# Binder design review: an AB hydrolase-1 domain-containing protein

The target is an AB hydrolase-1 domain-containing protein from Aspergillaceae.

Target sequence: MSNPTFVFSLGAWITPEVYDSTRAHLDTLGYPSECPAHPSTGAEPPSKELSDDVTSLRDVLVKLADEGRELVVVAHSYGGVVASCAVDGLSKQARERESKLGGVIKVIYLAAFALDKGQSLLGMLGGNFLPWMKVEGDYVLADGAGNVGWQDLSFERQEKWNSLTQHACRAPFSGETTYEPWNDIPCAYIVCEQDNALPPPFQELFASKMGGPEVTYRLPSSHSPFLSMPSRLANTLQQAVKA

Starting binder: GAEELKKILEELKKERRKVTQIFKELADKLKSGSDEWWDLYFSWVDVIVGYLKAIEELEKKIEELEK

Co-folded model of the target and the binder:
């Protein structure tokens, strides 16, 4: 049996290269991976909606599943909302009932929002953006990205990754979640213990939906272990898949 | 009964929004990224998570009563 393919669902403001080192480590462990960009990231005009990101990720998942692949979706931050919606009906078990090959065998939430059906990211938070999310019309910028997103990097590396962030569109933050994968698909949660962007109390609440300590993993990282400890993240992903 | 719990649930959601607005107003008076700003932010996180847990518990109880 071949190893599953990891498919990454990105957080807001970041692009696929943030996972280059993690994906290189997964390759050495024998795991193929894909990391599609979200249509809403850096969009001009900033008019993309949650459904655009969901459709984009879903199209990748369907294509890979139709090739007969077993898929593990790794969702980061905002990407949790995208991934939760995108995997609906795409589990390997559901596809087998339709005489199809392949499908999603696990969803791993990395410091990610895991919302109940009908909730939006903003609605969960009481209708207000987080303090470090700066809204300018339909643009949402990450204010102080180095301090909230990757404070565990050297100053020089923080400046590099700060300069590579792109704006988010406003509308996706109000998009409603349409599916709860943890009711139908094996899920795991990776808690980032020094996370300033989505502090650990939020992550513990989300992790509690998935089955408790036996599916909860921990990294002593900021919001962005793919930058600060990519080898350790890759090993943790392998552990979650084999569990 | 379930109708009374639904009223309480809606009040908790409204209070959650008010607390977040108060936090934003107070945070605006502080230097962004200062120790005081982070202390306020993490305090707000603990409060919001408390609301989210209470809301989840009420939703489960309402669901149970309507079985």
């Amino acid at each position: 049996m071949s190893n599953p393919t990891f498919v990454f669902s990105l957080g807001a403001w970041i692009t696929p290269e943030v996972y280059d080192s993690t994906r290189a480590h997964l390759d050495t462990l024998g795991y193929p991976s894909e990391c599609p960009a979200h249509p809403s990231t850096g969009a001009e005009p900033p008019s993309k909606e949650l459904s655009d990101d969901v459709t984009s990720l879903r199209d990748v998942l369907v294509k890979l599943a139709d090739e007969g692949r077993e898929l593990v979706v790794v969702a980061h931050s905002y990407g949790g909302v995208v991934a939760s919606c995108a995997v609906d009906g795409l589990s390997k078990q559901a596809r087998e009932r339709e005489s199809k090959l392949g499908g999603v065998i696990k969803v791993i939430y990395l410091a990610a929002f895991a919302l109940d059906k009908g909730q939006s990211l903003l609605g969960m938070l009481g209708g207000n953006f987080l303090p470090w999310m700066k809204v300018e019309g339909d643009y949402v910028l990450a204010d102080g990205a180095g301090n909230v997103g990757w404070q565990d990097l050297s100053f020089e590396r923080q400046e590099k990754w700060n300069s590579l962030t792109q704006h988010a569109c406003r509308a996706p933050f109000s998009g409603e979640t349409t599916y709860e994968p943890w009711n139908d698909i094996p899920c795991a949660y990776i808690v980032c213990e020094q996370d300033n962007a989505l502090p650990p109390p939020f992550q513990e609440l989300f992790a509690s939906k998935m089955g408790g300590p036996e599916v909860t993993y921990r990294l002593p990282s900021s919001h962005s272990p793919f930058l600060s400890m990519p080898s350790r993240l890759a090993n943790t992903l392998q552990q979650a898949v084999k569990a | 009964g379930a109708e009374e719990l639904k009223k309480i649930l809606e009040e908790l959601k409204k209070e959650r929004r008010k607390v977040t607005q108060i936090f934003k107003e107070l945070a605006d008076k502080l230097k962004s990224g200062s120790d005081e700003w982070w202390d306020l932010y993490f305090s707000w996180v603990d409060v919001i998570v408390g609301y989210l847990k209470a809301i989840e518990e009420l939703e489960k109880k309402i669901e149970e009563l309507e079985k």

All structures and binding changes here are computed predictions, not experimental observations.

## The target's P131 loop and the surface around F202

The first mutant carries K24M, in binder helix 1, where the lysine rests against the target's N128. With K24M in place, the binder is predicted to outperform the starting design, and it becomes the incumbent, the design on which further edits are made. The methionine keeps N128 and also reaches the target's L130 and P131. A flexible, nonpolar side chain probably suits this hydrophobic stretch of loop better than one with a charged tip.

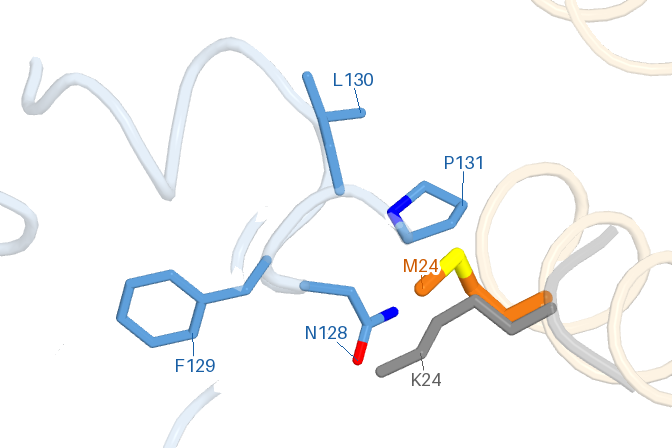
K24M beside target residues N128, F129, L130 and P131, with the old side chain in gray, the new one in orange and the target's residues in blue. Only one of the repeated predictions is pictured each time, with dashes for its possible hydrogen bonds; the text counts only contacts that most of the models share.

W38Q+F42Y+V49F changes binder helix 2. W38 touches the target's N196, F42 its P199, and V49 its P201 and F202. If the incumbent is edited this way, it is expected to bind far less strongly, so the edits are dropped. The mutant cannot be placed reliably on the target, leaving no new contacts to interpret. Losing the tryptophan ring or crowding position 49 could be responsible, but no edit can be singled out.

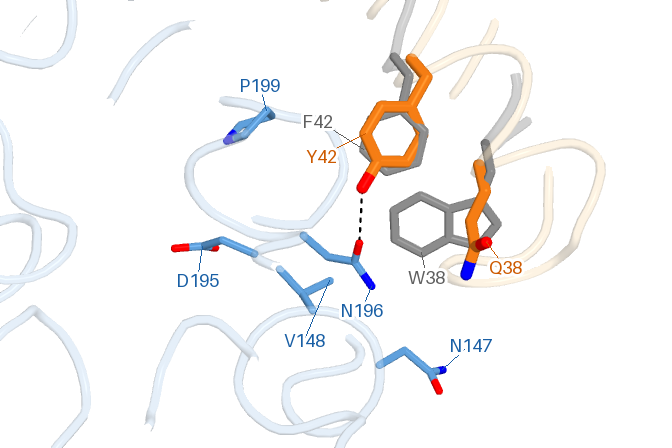
F42Y and W38Q, with target residues N147, V148, D195, N196 and P199.

Y41F+F42H+W44L alters the same helix. Y41 hydrogen-bonds to the target backbone at N196 and A197, Y41 and F42 both meet the target's P199, and W44 lies against its L130 and F202. Assessed computationally, this mutant underperforms the incumbent and is set aside. F41 contacts the target's L130, P131, W132 and P199 but has no hydroxyl for the backbone bonds. H42 makes no lasting contact, and L44 shifts to the target's P131. Helix 1 contacts also rearrange, and binder E56 loses its salt bridge to target K209. The missing hydroxyl is one plausible cost among several.

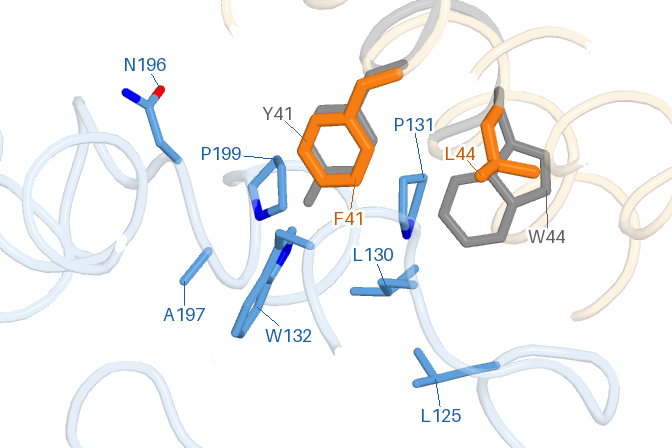
Y41F and W44L, with target residues including L130, P131, W132, N196, A197 and P199.

Consider R17L+M24T+V45M+I48M. In the incumbent, R17 grazes the target's G126, M24 covers its N128, L130 and P131, V45 meets its P199, P201 and F202, and I48 also touches F202. Predicted affinity is neither clearly raised nor lowered, and the incumbent stays. L17 settles against G126, T24 hydrogen-bonds to N128, M45 trades P201 for L130, and M48 keeps F202. Elsewhere, binder R16 and Q21 gain hydrogen bonds while F23, Y41 and W44 lose some packing, so gains and losses may cancel.

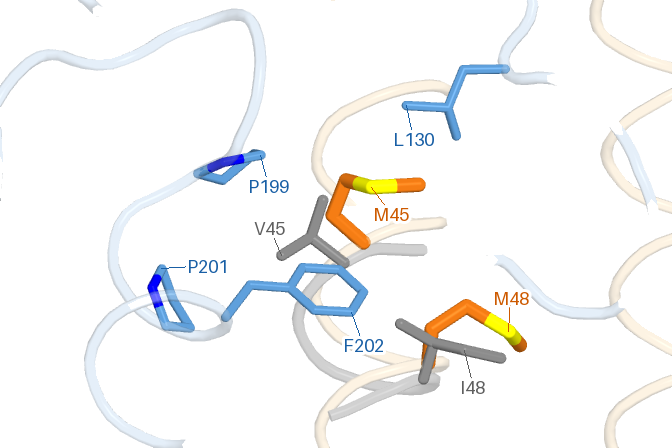
V45M and I48M, with target residues L130, P199, P201 and F202.

## The edges near target D143, D116 and K209

S32K changes a binder loop serine that has no stable contact with the target. Applied to the incumbent, it disfavors binding in the prediction and is not kept. Yet the lysine forms a salt bridge with the target's D143 and a hydrogen bond to its P131 backbone. These apparently useful contacts do not explain the result.

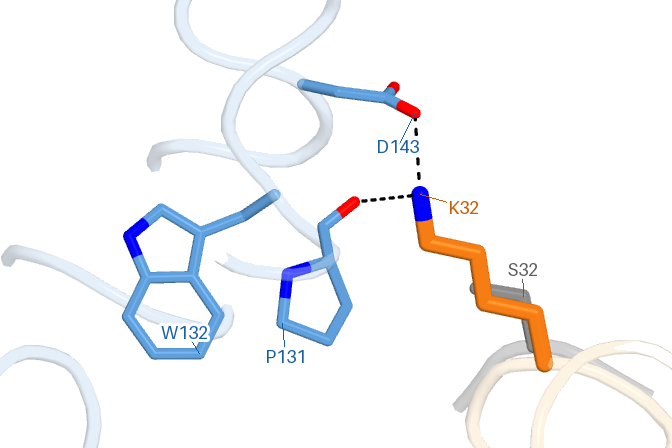
S32K, with target residues P131, W132 and D143.

E56M replaces a helix 2 glutamate that forms a salt bridge with the target's K209 but also sits near its negatively charged D116. The short version for E56M: better predicted binding, and a new incumbent. The methionine lies against the target's L205 and K209. Relief of the repulsion from D116, perhaps helped by nonpolar packing, appears to outweigh the lost salt bridge.

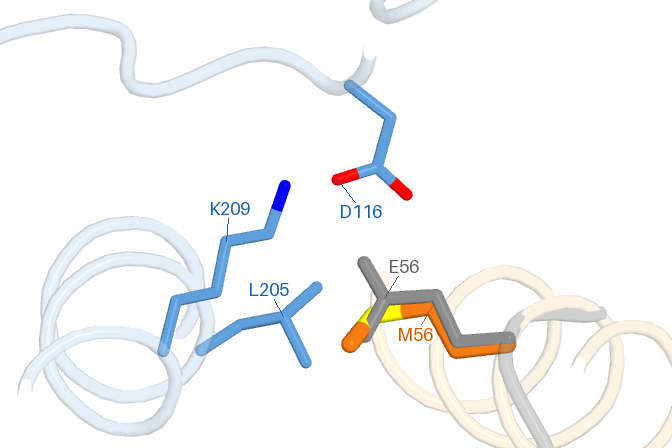
E56M, with target residues D116, L205 and K209.

## Binder helix 1 and the target stretch from G123 to W132

G1S+M24K+A27T+M56K edits two binder residues without stable target contacts, G1 and A27, along with both new methionines. M24 touches the target's N128, L130 and P131, and M56 its L205 and K209. With these edits in place, the modelled binder roughly matches the incumbent, which is retained. K24 reaches only N128, K56 just brushes K209, and S1 stays unengaged. However, T27 now meets P131, binder W38 gains target N147, and binder Y41 gains P131 and a hydrogen bond to target W132. These additions may offset the lost packing, and lysine at 56 still avoids repulsion from the target's D116.

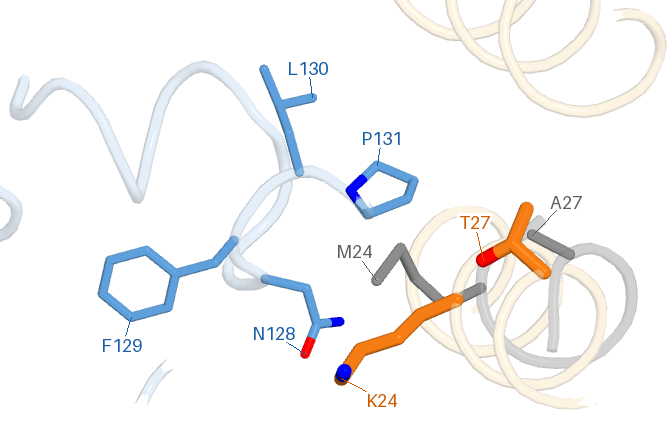
M24K and A27T, with target residues N128, F129, L130 and P131.

K7E reverses the charge of a helix 1 residue with no lasting target contact. If the binder is edited by K7E, it is expected to bind about as strongly, and the edit is not carried forward. The glutamate finds no partner either, which probably explains the indifference, although binder Y41 loses its packing against target W132.

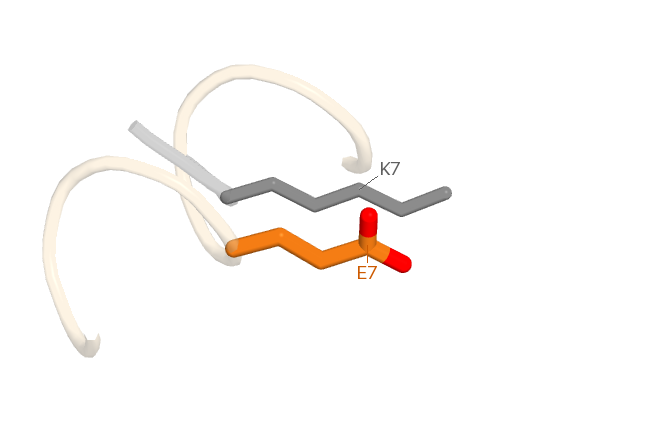
K7E, with no target residue near enough to be drawn.

W44F shrinks a helix 2 aromatic that spans the target's L125, L130 and F202. Assessed in the model, the mutant underperforms the incumbent, so W44 stays. The phenylalanine retains only L130, although binder Y41 gains a hydrogen bond to target W132. With nothing else changed, the smaller ring seems to leave useful hydrophobic surface uncovered.

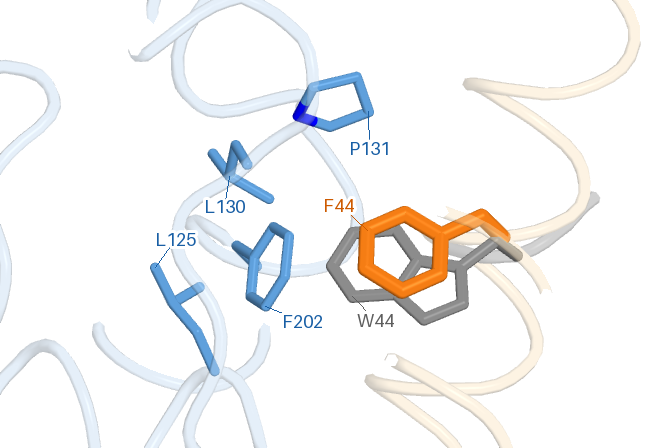
W44F, with target residues L125, L130, P131 and F202.

Consider R16Y, at a helix 1 arginine that only skims the target's G123 and M124. Relative to the incumbent, predicted affinity is lowered, and the edit is discarded. The tyrosine hydrogen-bonds to the target backbone at M124 and G126 and leans on G126, so the contacts do not account for the decline. A rigid ring may be harder to accommodate here than a flexible polar chain.

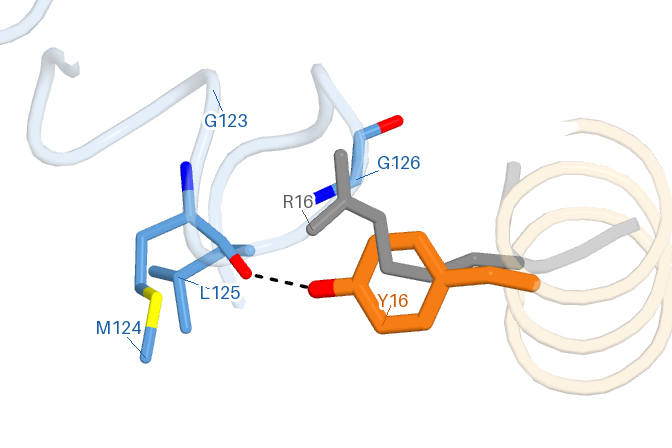
R16Y, with target residues G123, M124, L125 and G126.

T20V+A27F+W44M+K53E involves both binder helices. T20 touches the target's G126 and N128, A27 has no stable partner, W44 spans the target's L125, L130 and F202, and K53 rests on its L205. Applied to the incumbent, the combination is predicted to favor binding, and all four edits are carried forward. V20 keeps N128, F27 and M44 both meet the target's P131, and E53 scarcely reaches L205. Binder W38 gains target N147, while Y41 gains P131 and a hydrogen bond to target W132. Fuller nonpolar packing around the proline may compensate for the tryptophan's lost contacts, but this does not show that W44M helps alone.

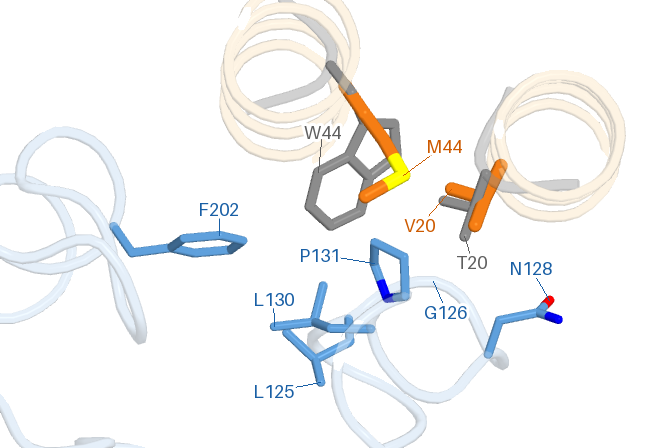
T20V and W44M, with target residues L125, G126, N128, L130, P131 and F202.

## Binder helix 2 and the target stretch from N196 to F202

Y41H replaces a binder tyrosine that nestles against the target's P131, W132 and P199 and hydrogen-bonds to W132 and the backbone of N196 and A197. The short version for Y41H: likely worse binding, as computed, so the incumbent stands. The histidine keeps only the bond to N196. It is probably too short to connect the two target loops as tyrosine does.

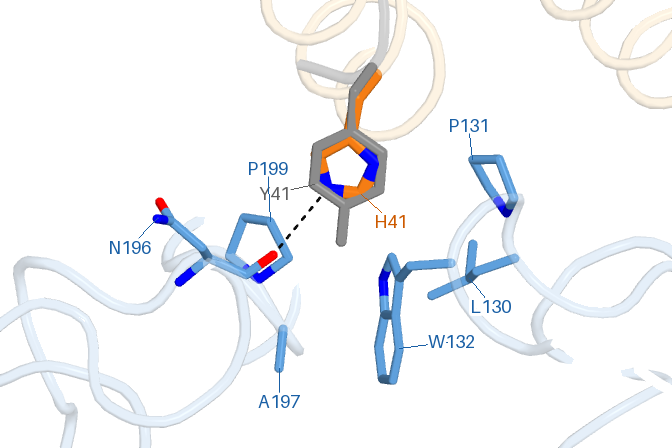
Y41H, with target residues including P131, W132, N196, A197 and P199.

E63K reverses a charge near the end of binder helix 2, where the glutamate makes no stable target contact. With E63K in place, the binder is predicted to roughly match the incumbent, and the edit is left out. The lysine is likewise unengaged, suggesting that this position lies outside the interface.

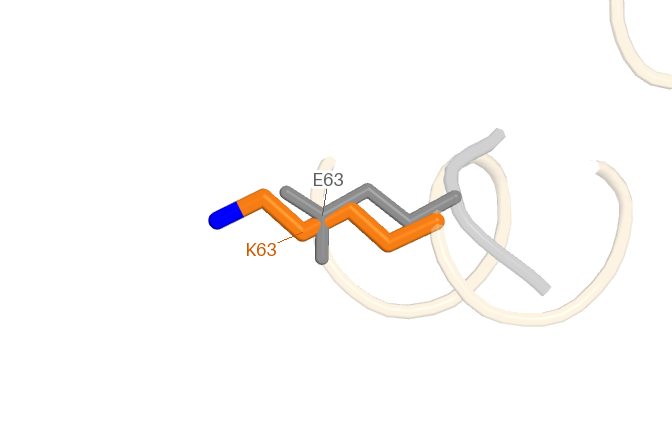
E63K, with no target residue close enough to show.

I48Y enlarges a binder side chain that sits against the target's L125 and F202. If the incumbent takes this edit, it is expected to bind less strongly, so I48 remains. The binder adopts a different pose, with the tyrosine against the target's P199 and F202. The bulky, polar-tipped ring probably does not fit the original arrangement, whereas flexible methionine was tolerated here in combination with other edits.

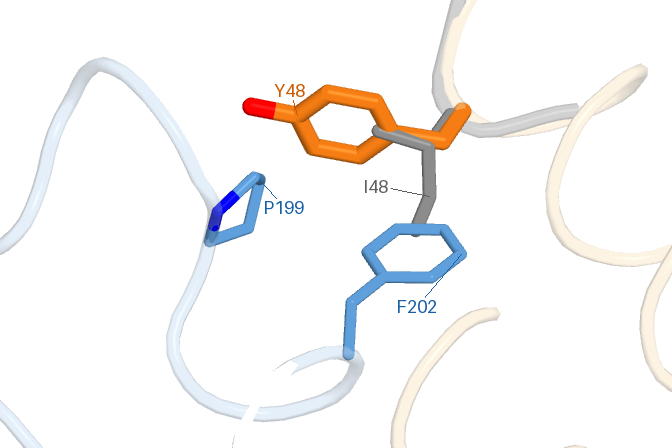
I48Y, with target residues P199 and F202 and the old binder superimposed on the new pose.

## The rim at target G123, D143 and D116

R16Q+S32K+E59K changes three separate binder sites. R16 hydrogen-bonds to the target's G123 backbone and touches its G126, S32 has no stable partner, and E59 lies near the like charge of target D116. Assessed together, the edits give a binder predicted to outperform the incumbent, and they are kept. Q16 bonds to the target's M124 backbone and retains G126, which binder R17 now contacts too. K32 rests against target D143, and K59 forms a salt bridge with D116. Turning repulsion into attraction is a plausible reason, though E59K is not tested alone. S32K was unfavorable by itself on an earlier incumbent, so its presence here is no evidence that it helps.

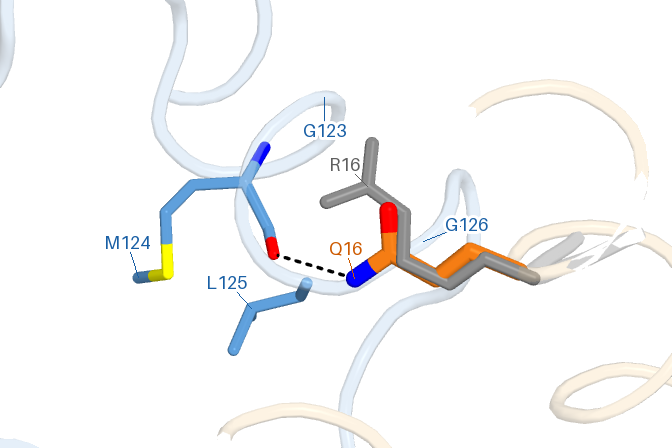
R16Q, with target residues G123, M124, L125 and G126.

## The interface as a whole

The best design overall carries R16Q+T20V+K24M+A27F+S32K+W44M+K53E+E56M+E59K and is predicted to bind far better than the starting binder.

Final binder: GAEELKKILEELKKEQRKVVQIFMELFDKLKKGSDEWWDLYFSMVDVIVGYLEAIMELKKKIEELEK

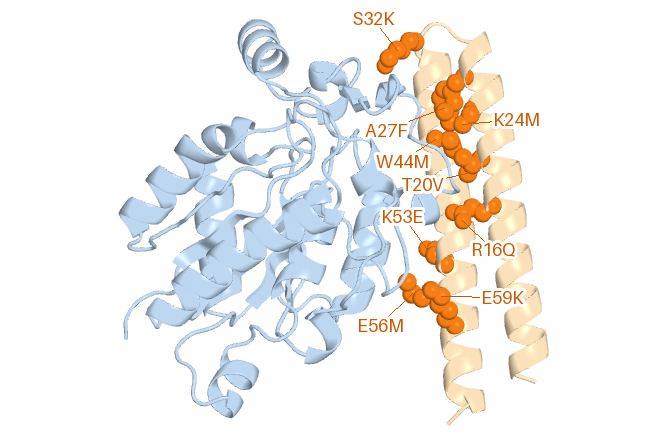
The final complex, with the target in pale blue, the binder in pale orange and side chains that differ from the start as orange spheres.

The predictions favor a hydrophobic binder face anchored by tyrosine at 41, whose ring and hydroxyl connect the target's P131 and W132 with its N196, A197 and P199. Binder V45, I48, V49 and L52 supply aliphatic packing around target F202. Binder W38 and F42 cover the target's N147, N196 and P199 and are best retained, although neither was changed alone.

Around the target's P131, the predictions favor nonpolar side chains: binder M24, F27, W37 and M44, of which only M24 has a benefit shown in isolation. Near target D116, they favor removing acidic binder residues, with methionine at 56 and, less certainly, lysine at 59. A flexible polar residue at binder position 16 suits the neighboring target backbone, while charge reversal at 7 or 63 matters little.

The predictions argue against histidine at binder position 41, tyrosine at 16 or 48, phenylalanine in place of W44 without other changes, and especially W38Q+F42Y+V49F. An added hydrogen bond or salt bridge is not enough to justify an edit, since R16Y and the lone S32K both add polar contacts and still lower predicted binding.